Side-chain substitutions in a nanobody against a bacterial DUF1801 domain-containing protein

This site on a bacterial DUF1801 domain-containing protein poses a mixed chemical problem. Its helices and loops set acidic side chains among basic and hydrophobic ones, so a binder has to cover nonpolar surface without leaving nearby charges stranded from water or a partner. All binding effects and structures described here are computed predictions, not laboratory measurements.

Target sequence: MALREIILEFDAEISEAWKYRMPFFLFRQKMFCYLWIDRKTRQPYIGIVEGGKLTHPALIRGSRARMKIIRIEPEKDIPIKTIYNVLEMAQRFYQ

Starting nanobody: EVQLVESGGGLVQAGGSLRLSCAASGFTSSRAKMTWYRQAPGKEREWVAAIHYFGITIYADSVKGRFTISRDNSKNTVYLQMNSLKPEDTAVYYCNVKFKDSSGEAYDYWGQGTQVTVSS

Folding the sequences together gives this model.
Amino acid sequence: MALREIILEFDAEISEAWKYRMPFFLFRQKMFCYLWIDRKTRQPYIGIVEGGKLTHPALIRGSRARMKIIRIEPEKDIPIKTIYNVLEMAQRFYQ
Amino acid sequence: EVQLVESGGGLVQAGGSLRLSCAASGFTSSRAKMTWYRQAPGKEREWVAAIHYFGITIYADSVKGRFTISRDNSKNTVYLQMNSLKPEDTAVYYCNVKFKDSSGEAYDYWGQGTQVTVSS
Repeated sequence: MALREIILEFDAEISEAWKYRMPFFLFRQKMFCYLWIDRKTRQPYIGIVEGGKLTHPALIRGSRARMKIIRIEPEKDIPIKTIYNVLEMAQRFYQ
Repeated sequence: EVQLVESGGGLVQAGGSLRLSCAASGFTSSRAKMTWYRQAPGKEREWVAAIHYFGITIYADSVKGRFTISRDNSKNTVYLQMNSLKPEDTAVYYCNVKFKDSSGEAYDYWGQGTQVTVSS
């Protein structure tokens, strides 16, 4: 799973946990991001737990109160630089 | 023992350039993330730029277009080329390395810092 590896390689302090058959990623033992598939569009997305504190063109809030997501287009190259840019911004809110 | 040694800091006039180096020793991991941070007096440490797996580079908005991070894996050294320097770039610049060893244990090391002073 290429998205999983990309997230794990982002920072050495990222760890993986699995719930409900999907990977959650912890930074310093706190929830950082997760991988899920939109049921309607069947697009993968990365959920950013502290996304509500961020402003970035790739982040979509929708109706979410606290989190934002990055949608991943399955037929395009994975936007690693965009993902890492968002993850670097999000990391700043963890101690 | 892991050691990070920053160099290349100094006093420069606004509009000038400096090139910082961070030489690392005591570890061998191709998957290390190397990051530059800076801290001005009385302010919190600020993330500046990072170079990730396979050389992907990410920059803070305040330095994008002016600073360039790069690495030379043969010398285990990361560089920060700083152009078009402004007085607000004045800070102690720190090198940080993070990696996992083969057992999955995470490491986080910091250099001592190098002073950059930009006069108007």

Numbering is sequential along each chain and follows no antibody scheme. Substitutions are always in the nanobody, and each variant is built on and compared with the reference, the best design so far.

1. Combining p.Arg31Gly in CDR1 with p.Ile58Phe in CDR2 is predicted to be very harmful. In the reference, Arg31 forms a salt bridge with target Glu9, and Ile58 rests against target Tyr84, Asn85 and Glu88. The variant cannot be placed reliably, so its contacts are unknown.

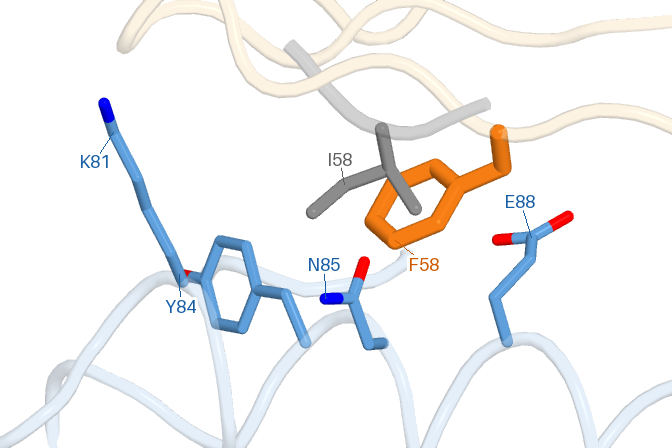
The p.Ile58Phe site, with the old side chain gray, the new one orange, and target Lys81, Tyr84, Asn85 and Glu88 blue. These views use one predicted model apiece and draw its polar contacts as dashes; the discussion ignores those that don't recur across predictions.

2. With p.Tyr53Glu, p.Ile56Arg, p.Ile58Thr and p.Asp108Lys, predicted binding is greatly reduced. In CDR2, Tyr53 originally meets target Glu9, and Ile56 covers target Ile80, Lys81 and Tyr84. Both replacements could bring like charges together, though no dependable pose confirms this.

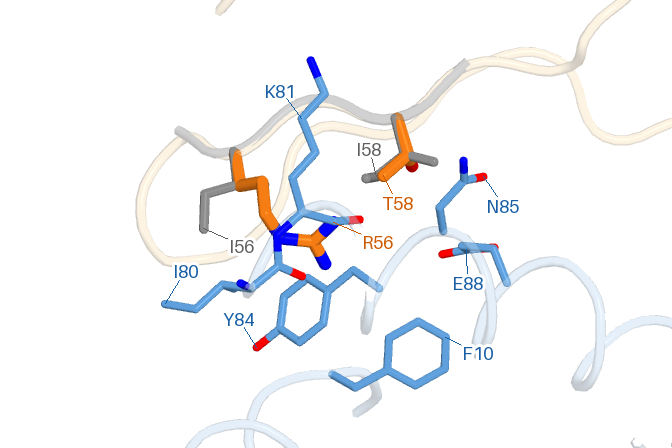
Substitutions p.Ile56Arg and p.Ile58Thr overlaid on the reference pose, near target Ile80, Lys81 and Tyr84.

3. The pair p.Ile56Trp and p.Lys98Trp is predicted to be severely damaging. Lys98 in CDR3 forms salt bridges with target Asp11 and Glu13, which tryptophan cannot make. The new complex is uncertain, and either bulky ring could be responsible.

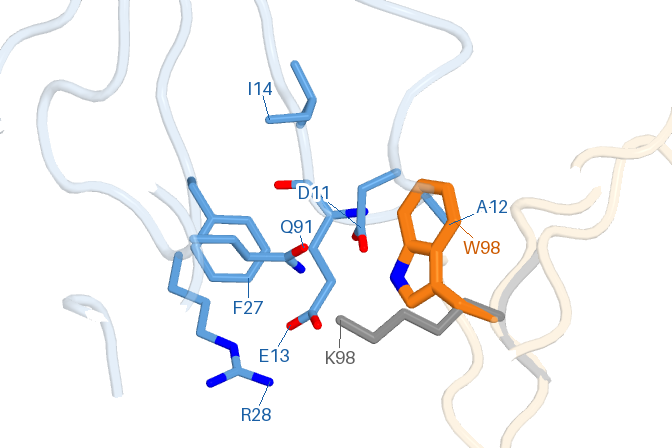
Substitution p.Lys98Trp overlaid on the reference pose, near target Asp11, Glu13 and Arg28.

4. Together, p.Ile56Ser and p.Phe99Leu are predicted to be harmful. Phe99 in CDR3 only grazes target Ala12, so losing the hydrophobic surface of Ile56 seems the likelier cause. No trustworthy pose supports that inference.

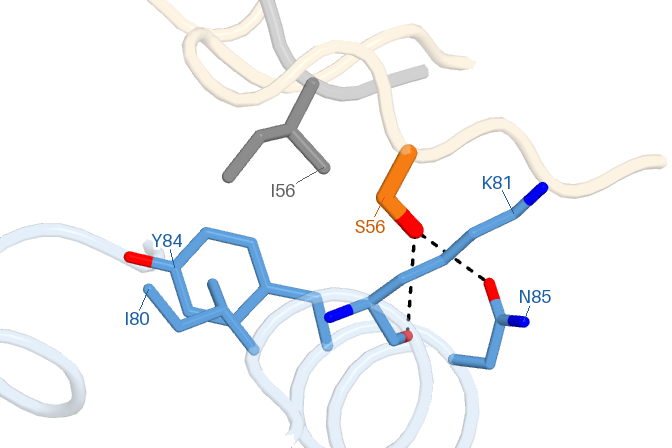
Substitution p.Ile56Ser beside target Ile80, Lys81 and Tyr84.

5. For p.Ala50Lys with p.Ile58Tyr, predicted binding is sharply reduced. Ala50 in CDR2 just reaches target Glu88, which Ile58 also contacts. Lysine could in principle pair with that acid, but two enlarged side chains may crowd it. The geometry remains unresolved.

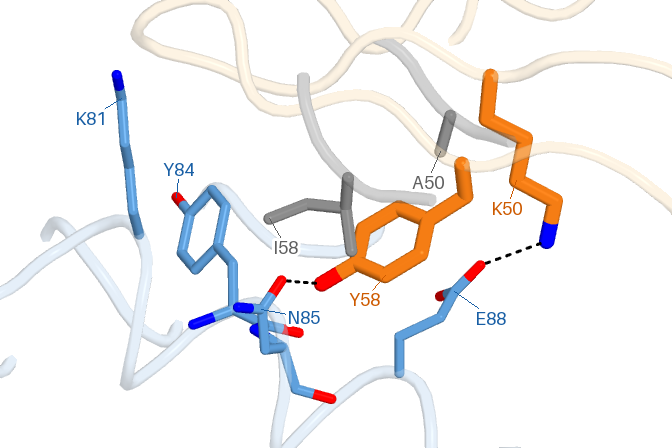
Substitutions p.Ile58Tyr and p.Ala50Lys near target Tyr84, Asn85 and Glu88.

6. Introducing p.Arg31Lys and p.Ile56Arg is predicted to be very damaging. Position 31 keeps its charge, while position 56 gains one beside target Ile80 and Lys81. The latter is the stronger suspect, although the variant has no reliable placement.

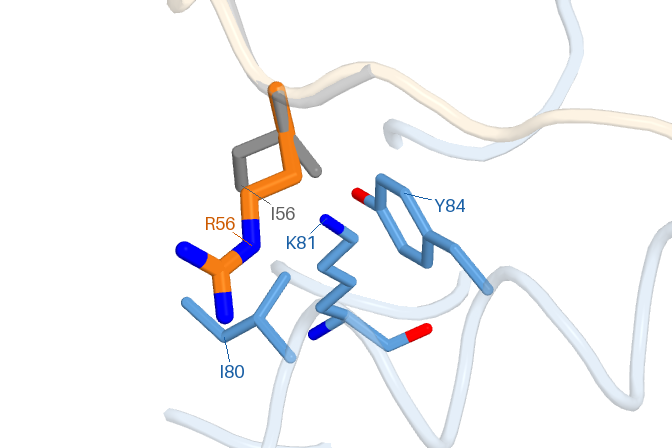
Substitution p.Ile56Arg overlaid on the reference pose, near target Ile80, Lys81 and Tyr84.

7. Alone, p.Ile56Trp is predicted to be very harmful. Isoleucine fits against target Ile80, Lys81 and Tyr84, whereas tryptophan yields no credible arrangement. Both are hydrophobic, which suggests that size and shape matter here.

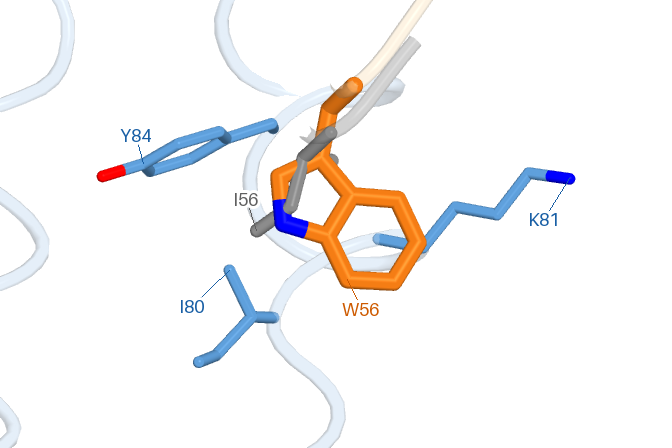
Substitution p.Ile56Trp beside target Ile80, Lys81 and Tyr84.

8. The CDR2 substitution p.Thr57Ile is predicted to be harmless, and the reference stays. Both side chains merely brush target Lys81. In CDR1, Lys33 trades a hydrogen bond with target Gln91 for one to the backbone of target Phe10.

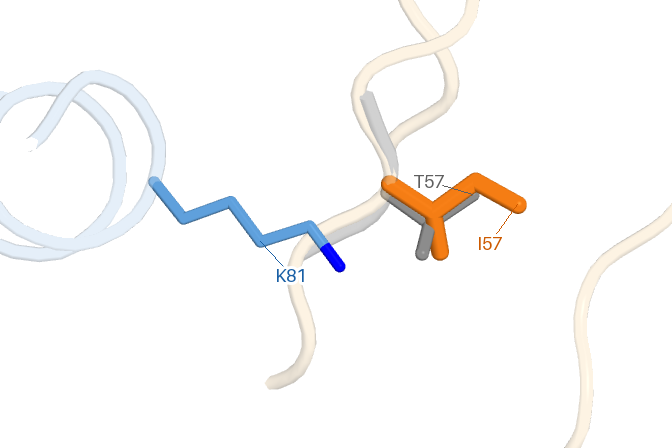
Substitution p.Thr57Ile beside target Lys81.

9. With p.Lys100Met in CDR3, predicted binding is reduced. Lys100 lies against target Ala12 and hydrogen-bonds to the backbone of target Ile14. Methionine lacks the terminal amino group, a plausible cause, but its own contacts cannot be established.

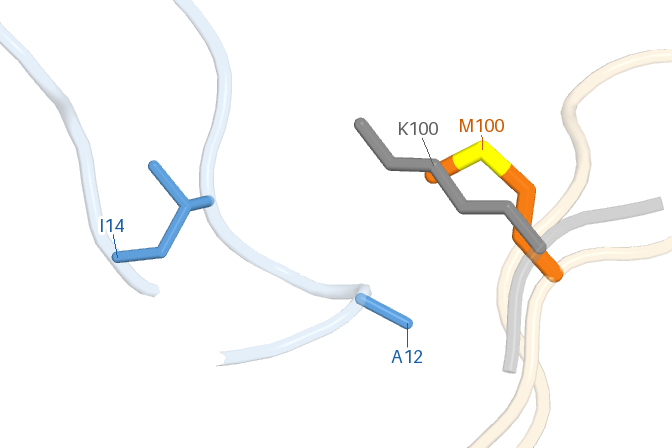
Substitution p.Lys100Met near target Ala12 and Ile14.

10. The substitution p.Thr57Glu is predicted to be helpful and enters the reference. Like threonine, glutamate hardly reaches target Lys81, while nanobody Phe54 gains contact with target Met1. Longer-range attraction to the lysine may contribute, but no salt bridge appears.

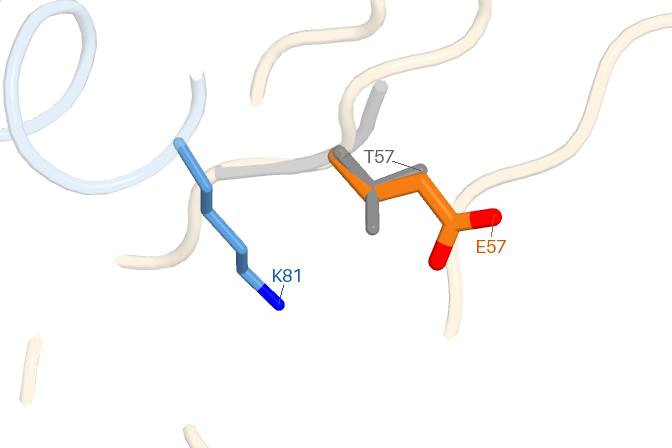
Substitution p.Thr57Glu beside target Lys81.

11. Pairing p.His52Lys with p.Ile56Phe is predicted to be severely damaging. His52 in CDR2 nestles among target Phe10, Tyr84 and Glu88, hydrogen-bonding to the Phe10 backbone and to Glu88. Lysine may fit this niche poorly, and position 56 again receives a ring. The resulting pose is too uncertain to interpret.

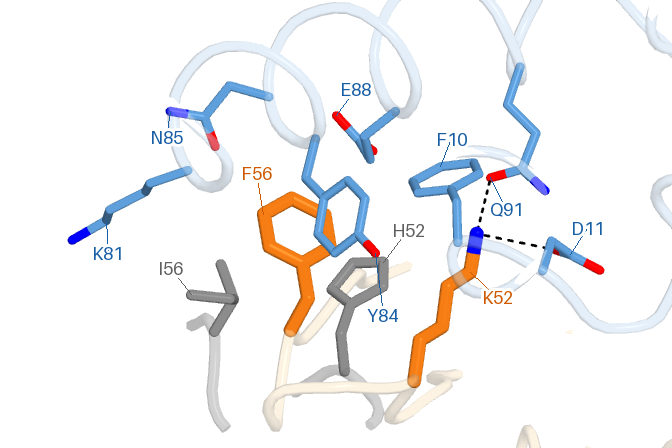
Substitutions p.His52Lys and p.Ile56Phe near target Phe10, Tyr84 and Glu88.

12. With p.Lys98Gln, predicted binding is greatly reduced. The salt bridges to target Asp11 and Glu13 give way to glancing contacts, and nanobody His52 loses its packing against target Glu88. Positive charge here appears to be worth any repulsion from nearby target Arg28.

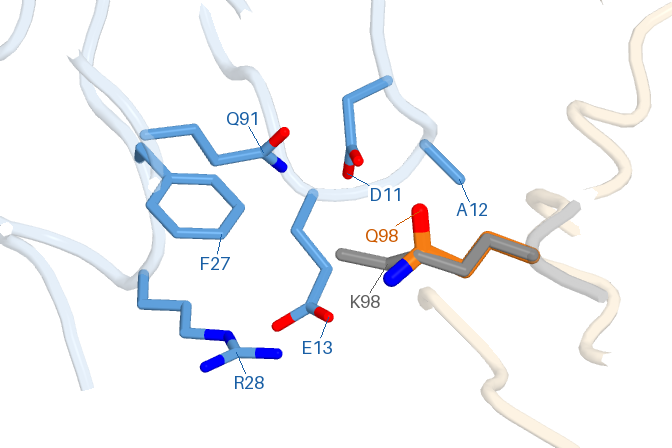
Substitution p.Lys98Gln near target Asp11, Glu13 and Arg28.

13. The combination of p.Tyr53Val and p.Ile58Leu is predicted to be advantageous, and both carry forward. Valine preserves contact with target Glu9. Leucine keeps target Tyr84, Asn85 and Glu88 and adds Lys81, although nanobody Phe54 leaves target Met1. Leucine's different branching may suit the helix, but neither substitution is tested alone.

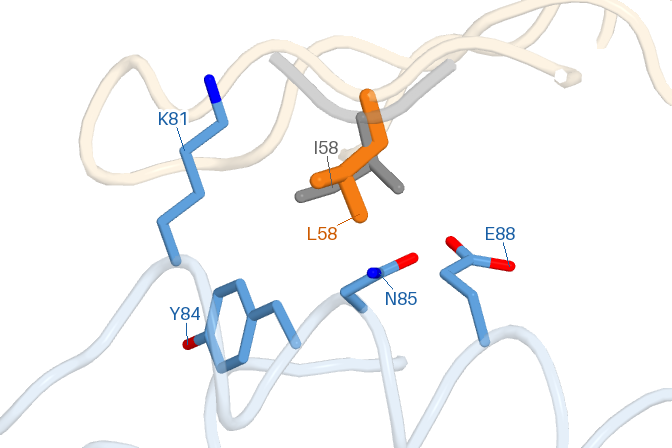
Substitution p.Ile58Leu beside target Lys81, Tyr84, Asn85 and Glu88.

14. With p.Phe54Leu, p.Glu57Thr, p.Tyr107Ile and p.Asp108Asn, predicted binding is improved, giving a new reference. In CDR2, Leu54 keeps target Glu9 and Tyr84 while exchanging Ile6 for Met1 and Ile80. In CDR3, Asn108 removes a negative charge near target Glu13. Either change could explain the gain, as position 57 remains peripheral and 107 makes no lasting contact. Meanwhile, nanobody Val53 loosens from target Glu9, and Lys100 shifts its hydrogen bond from the backbone of target Ile14 to that of Ala12.

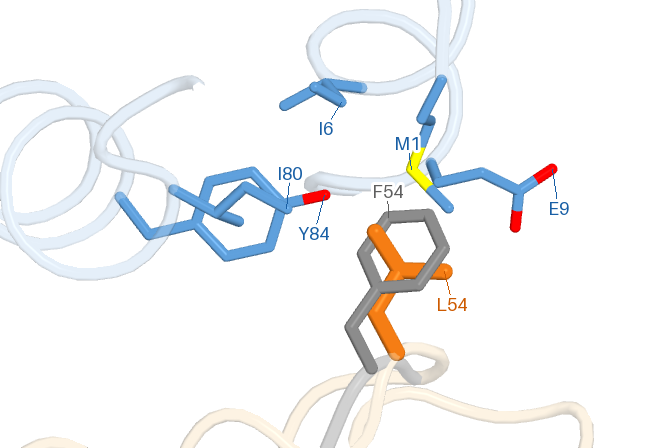
Substitution p.Phe54Leu among target Met1, Ile6, Glu9, Ile80 and Tyr84.

15. Adding p.Phe99His and p.Asn108Asp is predicted to be harmful. Position 99 still only skims target Ala12. The restored aspartate forms a salt bridge with target Arg28 but again sits near target Glu13. Repulsion may outweigh the bridge, or histidine may have a cost the contacts do not reveal.

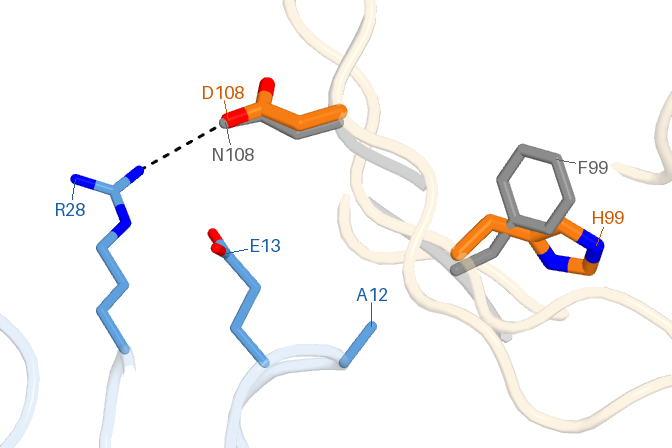
Substitutions p.Asn108Asp and p.Phe99His near target Ala12, Glu13 and Arg28.

16. With p.His52Ala and p.Ile56Val, predicted binding is essentially unchanged, and neither is kept. Valine retains isoleucine's partners. Alanine touches only target Tyr84, giving up histidine's hydrogen bonds, and some neighbouring contacts also lapse. Those bonds therefore seem dispensable in this setting.

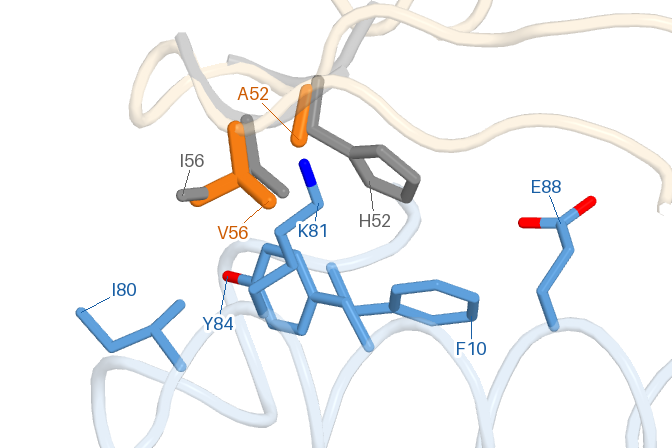
Substitutions p.Ile56Val and p.His52Ala near target Phe10, Ile80, Tyr84 and Glu88.

17. The set p.Leu54Phe, p.Ile56Val, p.Leu58Arg and p.Phe99Val is predicted to be very damaging. Arg58 loses target Lys81 and Tyr84 and approaches the like-charged target Arg92. Framework Trp47 disengages from target Glu88, and Phe54 lacks leucine's contacts with target Met1 and Glu9. Arginine is a plausible culprit, though its effect is not isolated.

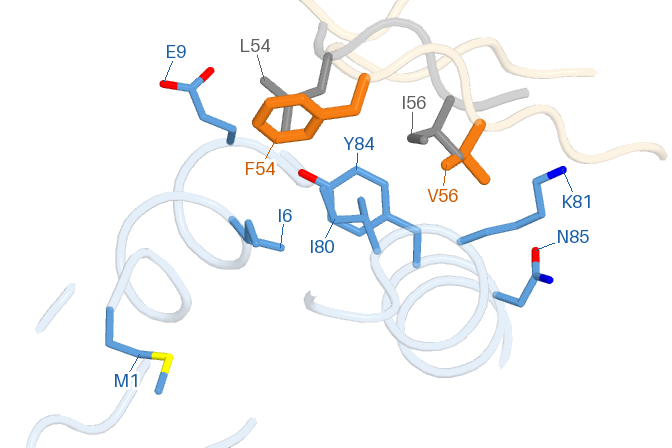
Substitutions p.Leu54Phe and p.Ile56Val near target Met1, Ile6, Ile80 and Tyr84.

18. Together, p.Ile56Val and p.Asp101Thr are predicted to be tolerated, leaving the reference in place. Valine holds target Lys81 and Tyr84 but misses Ile80, while position 101 in CDR3 has no consistent partner before or after. A smaller branched side chain again seems adequate at 56.

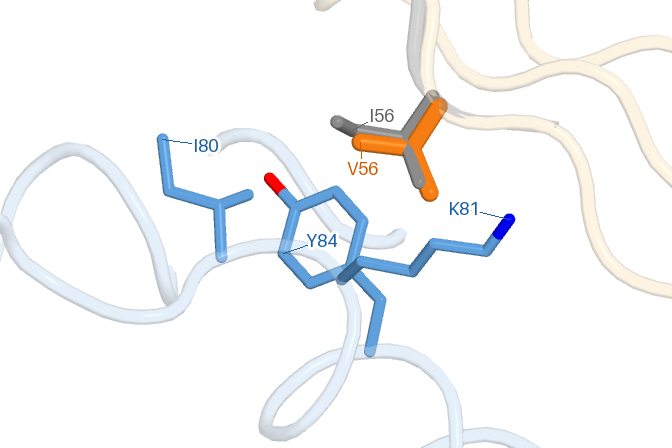
Substitution p.Ile56Val beside target Ile80, Lys81 and Tyr84.

19. With p.His52Met, p.Val53Ala, p.Ile56Met and p.Leu58Phe, predicted binding is greatly reduced. Met52 lacks histidine's hydrogen bonds, Ala53 has no stable contact, Met56 keeps only target Ile80, and Phe58 loses target Asn85 and Glu88. Nanobody Leu54 also sheds contacts, suggesting a poorer fit across CDR2.

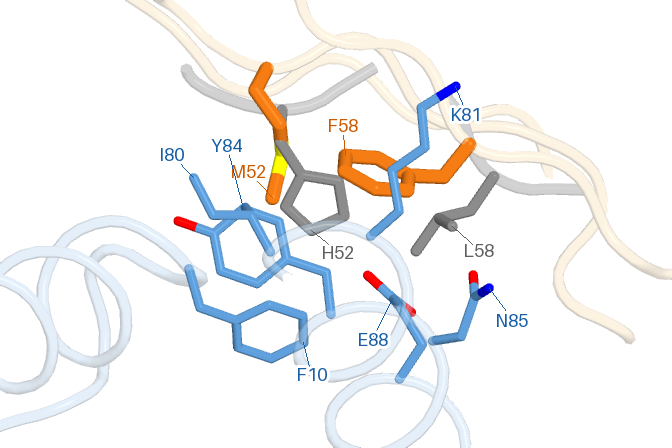
Substitutions p.Leu58Phe and p.His52Met near target Phe10, Lys81, Tyr84 and Glu88.

The best design overall is variant 14, whose predicted binding is greatly improved over the start and whose interface is modelled with confidence. It carries p.Tyr53Val, p.Phe54Leu, p.Ile58Leu, p.Tyr107Ile and p.Asp108Asn, with position 57 back to threonine.

Final nanobody: EVQLVESGGGLVQAGGSLRLSCAASGFTSSRAKMTWYRQAPGKEREWVAAIHVLGITLYADSVKGRFTISRDNSKNTVYLQMNSLKPEDTAVYYCNVKFKDSSGEAINYWGQGTQVTVSS

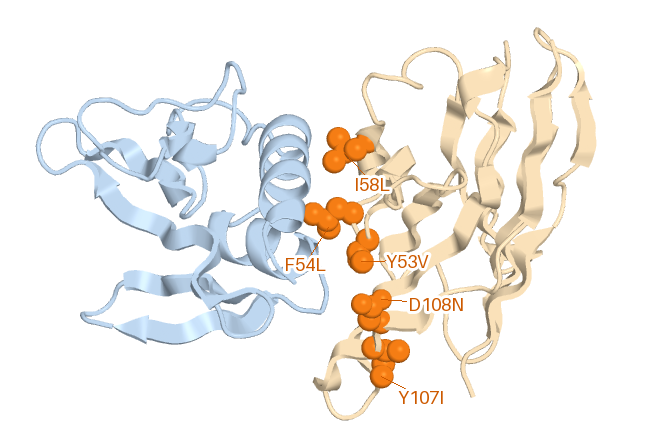
The final complex, with the target pale blue, the nanobody pale orange and side chains that differ from the start as orange spheres.

The predictions favor medium-sized, branched aliphatic side chains in CDR2 against the target helix bearing Ile80, Lys81 and Tyr84: leucine at 54 and 58, and isoleucine or valine at 56. Along the target stretch from Asp11 to Ile14, they favor lysine at nanobody positions 98 and 100, each supported by a single substitution, and more tentatively a neutral residue at 108. Nanobody Lys33 pairs with target Asp11 and Glu88, and Trp47 meets target Glu88 and Arg92, although neither is varied. Nanobody His52 is well connected, yet alanine is tolerated there alongside Val56.

The clearest things to avoid are tryptophan at nanobody position 56 and loss of the lysine at 98 or 100. Arginine at 56 or 58, phenylalanine, serine or methionine at 56, aromatic rings at 58 and long side chains at 52 also accompany reduced predicted binding, but are only seen together with other substitutions.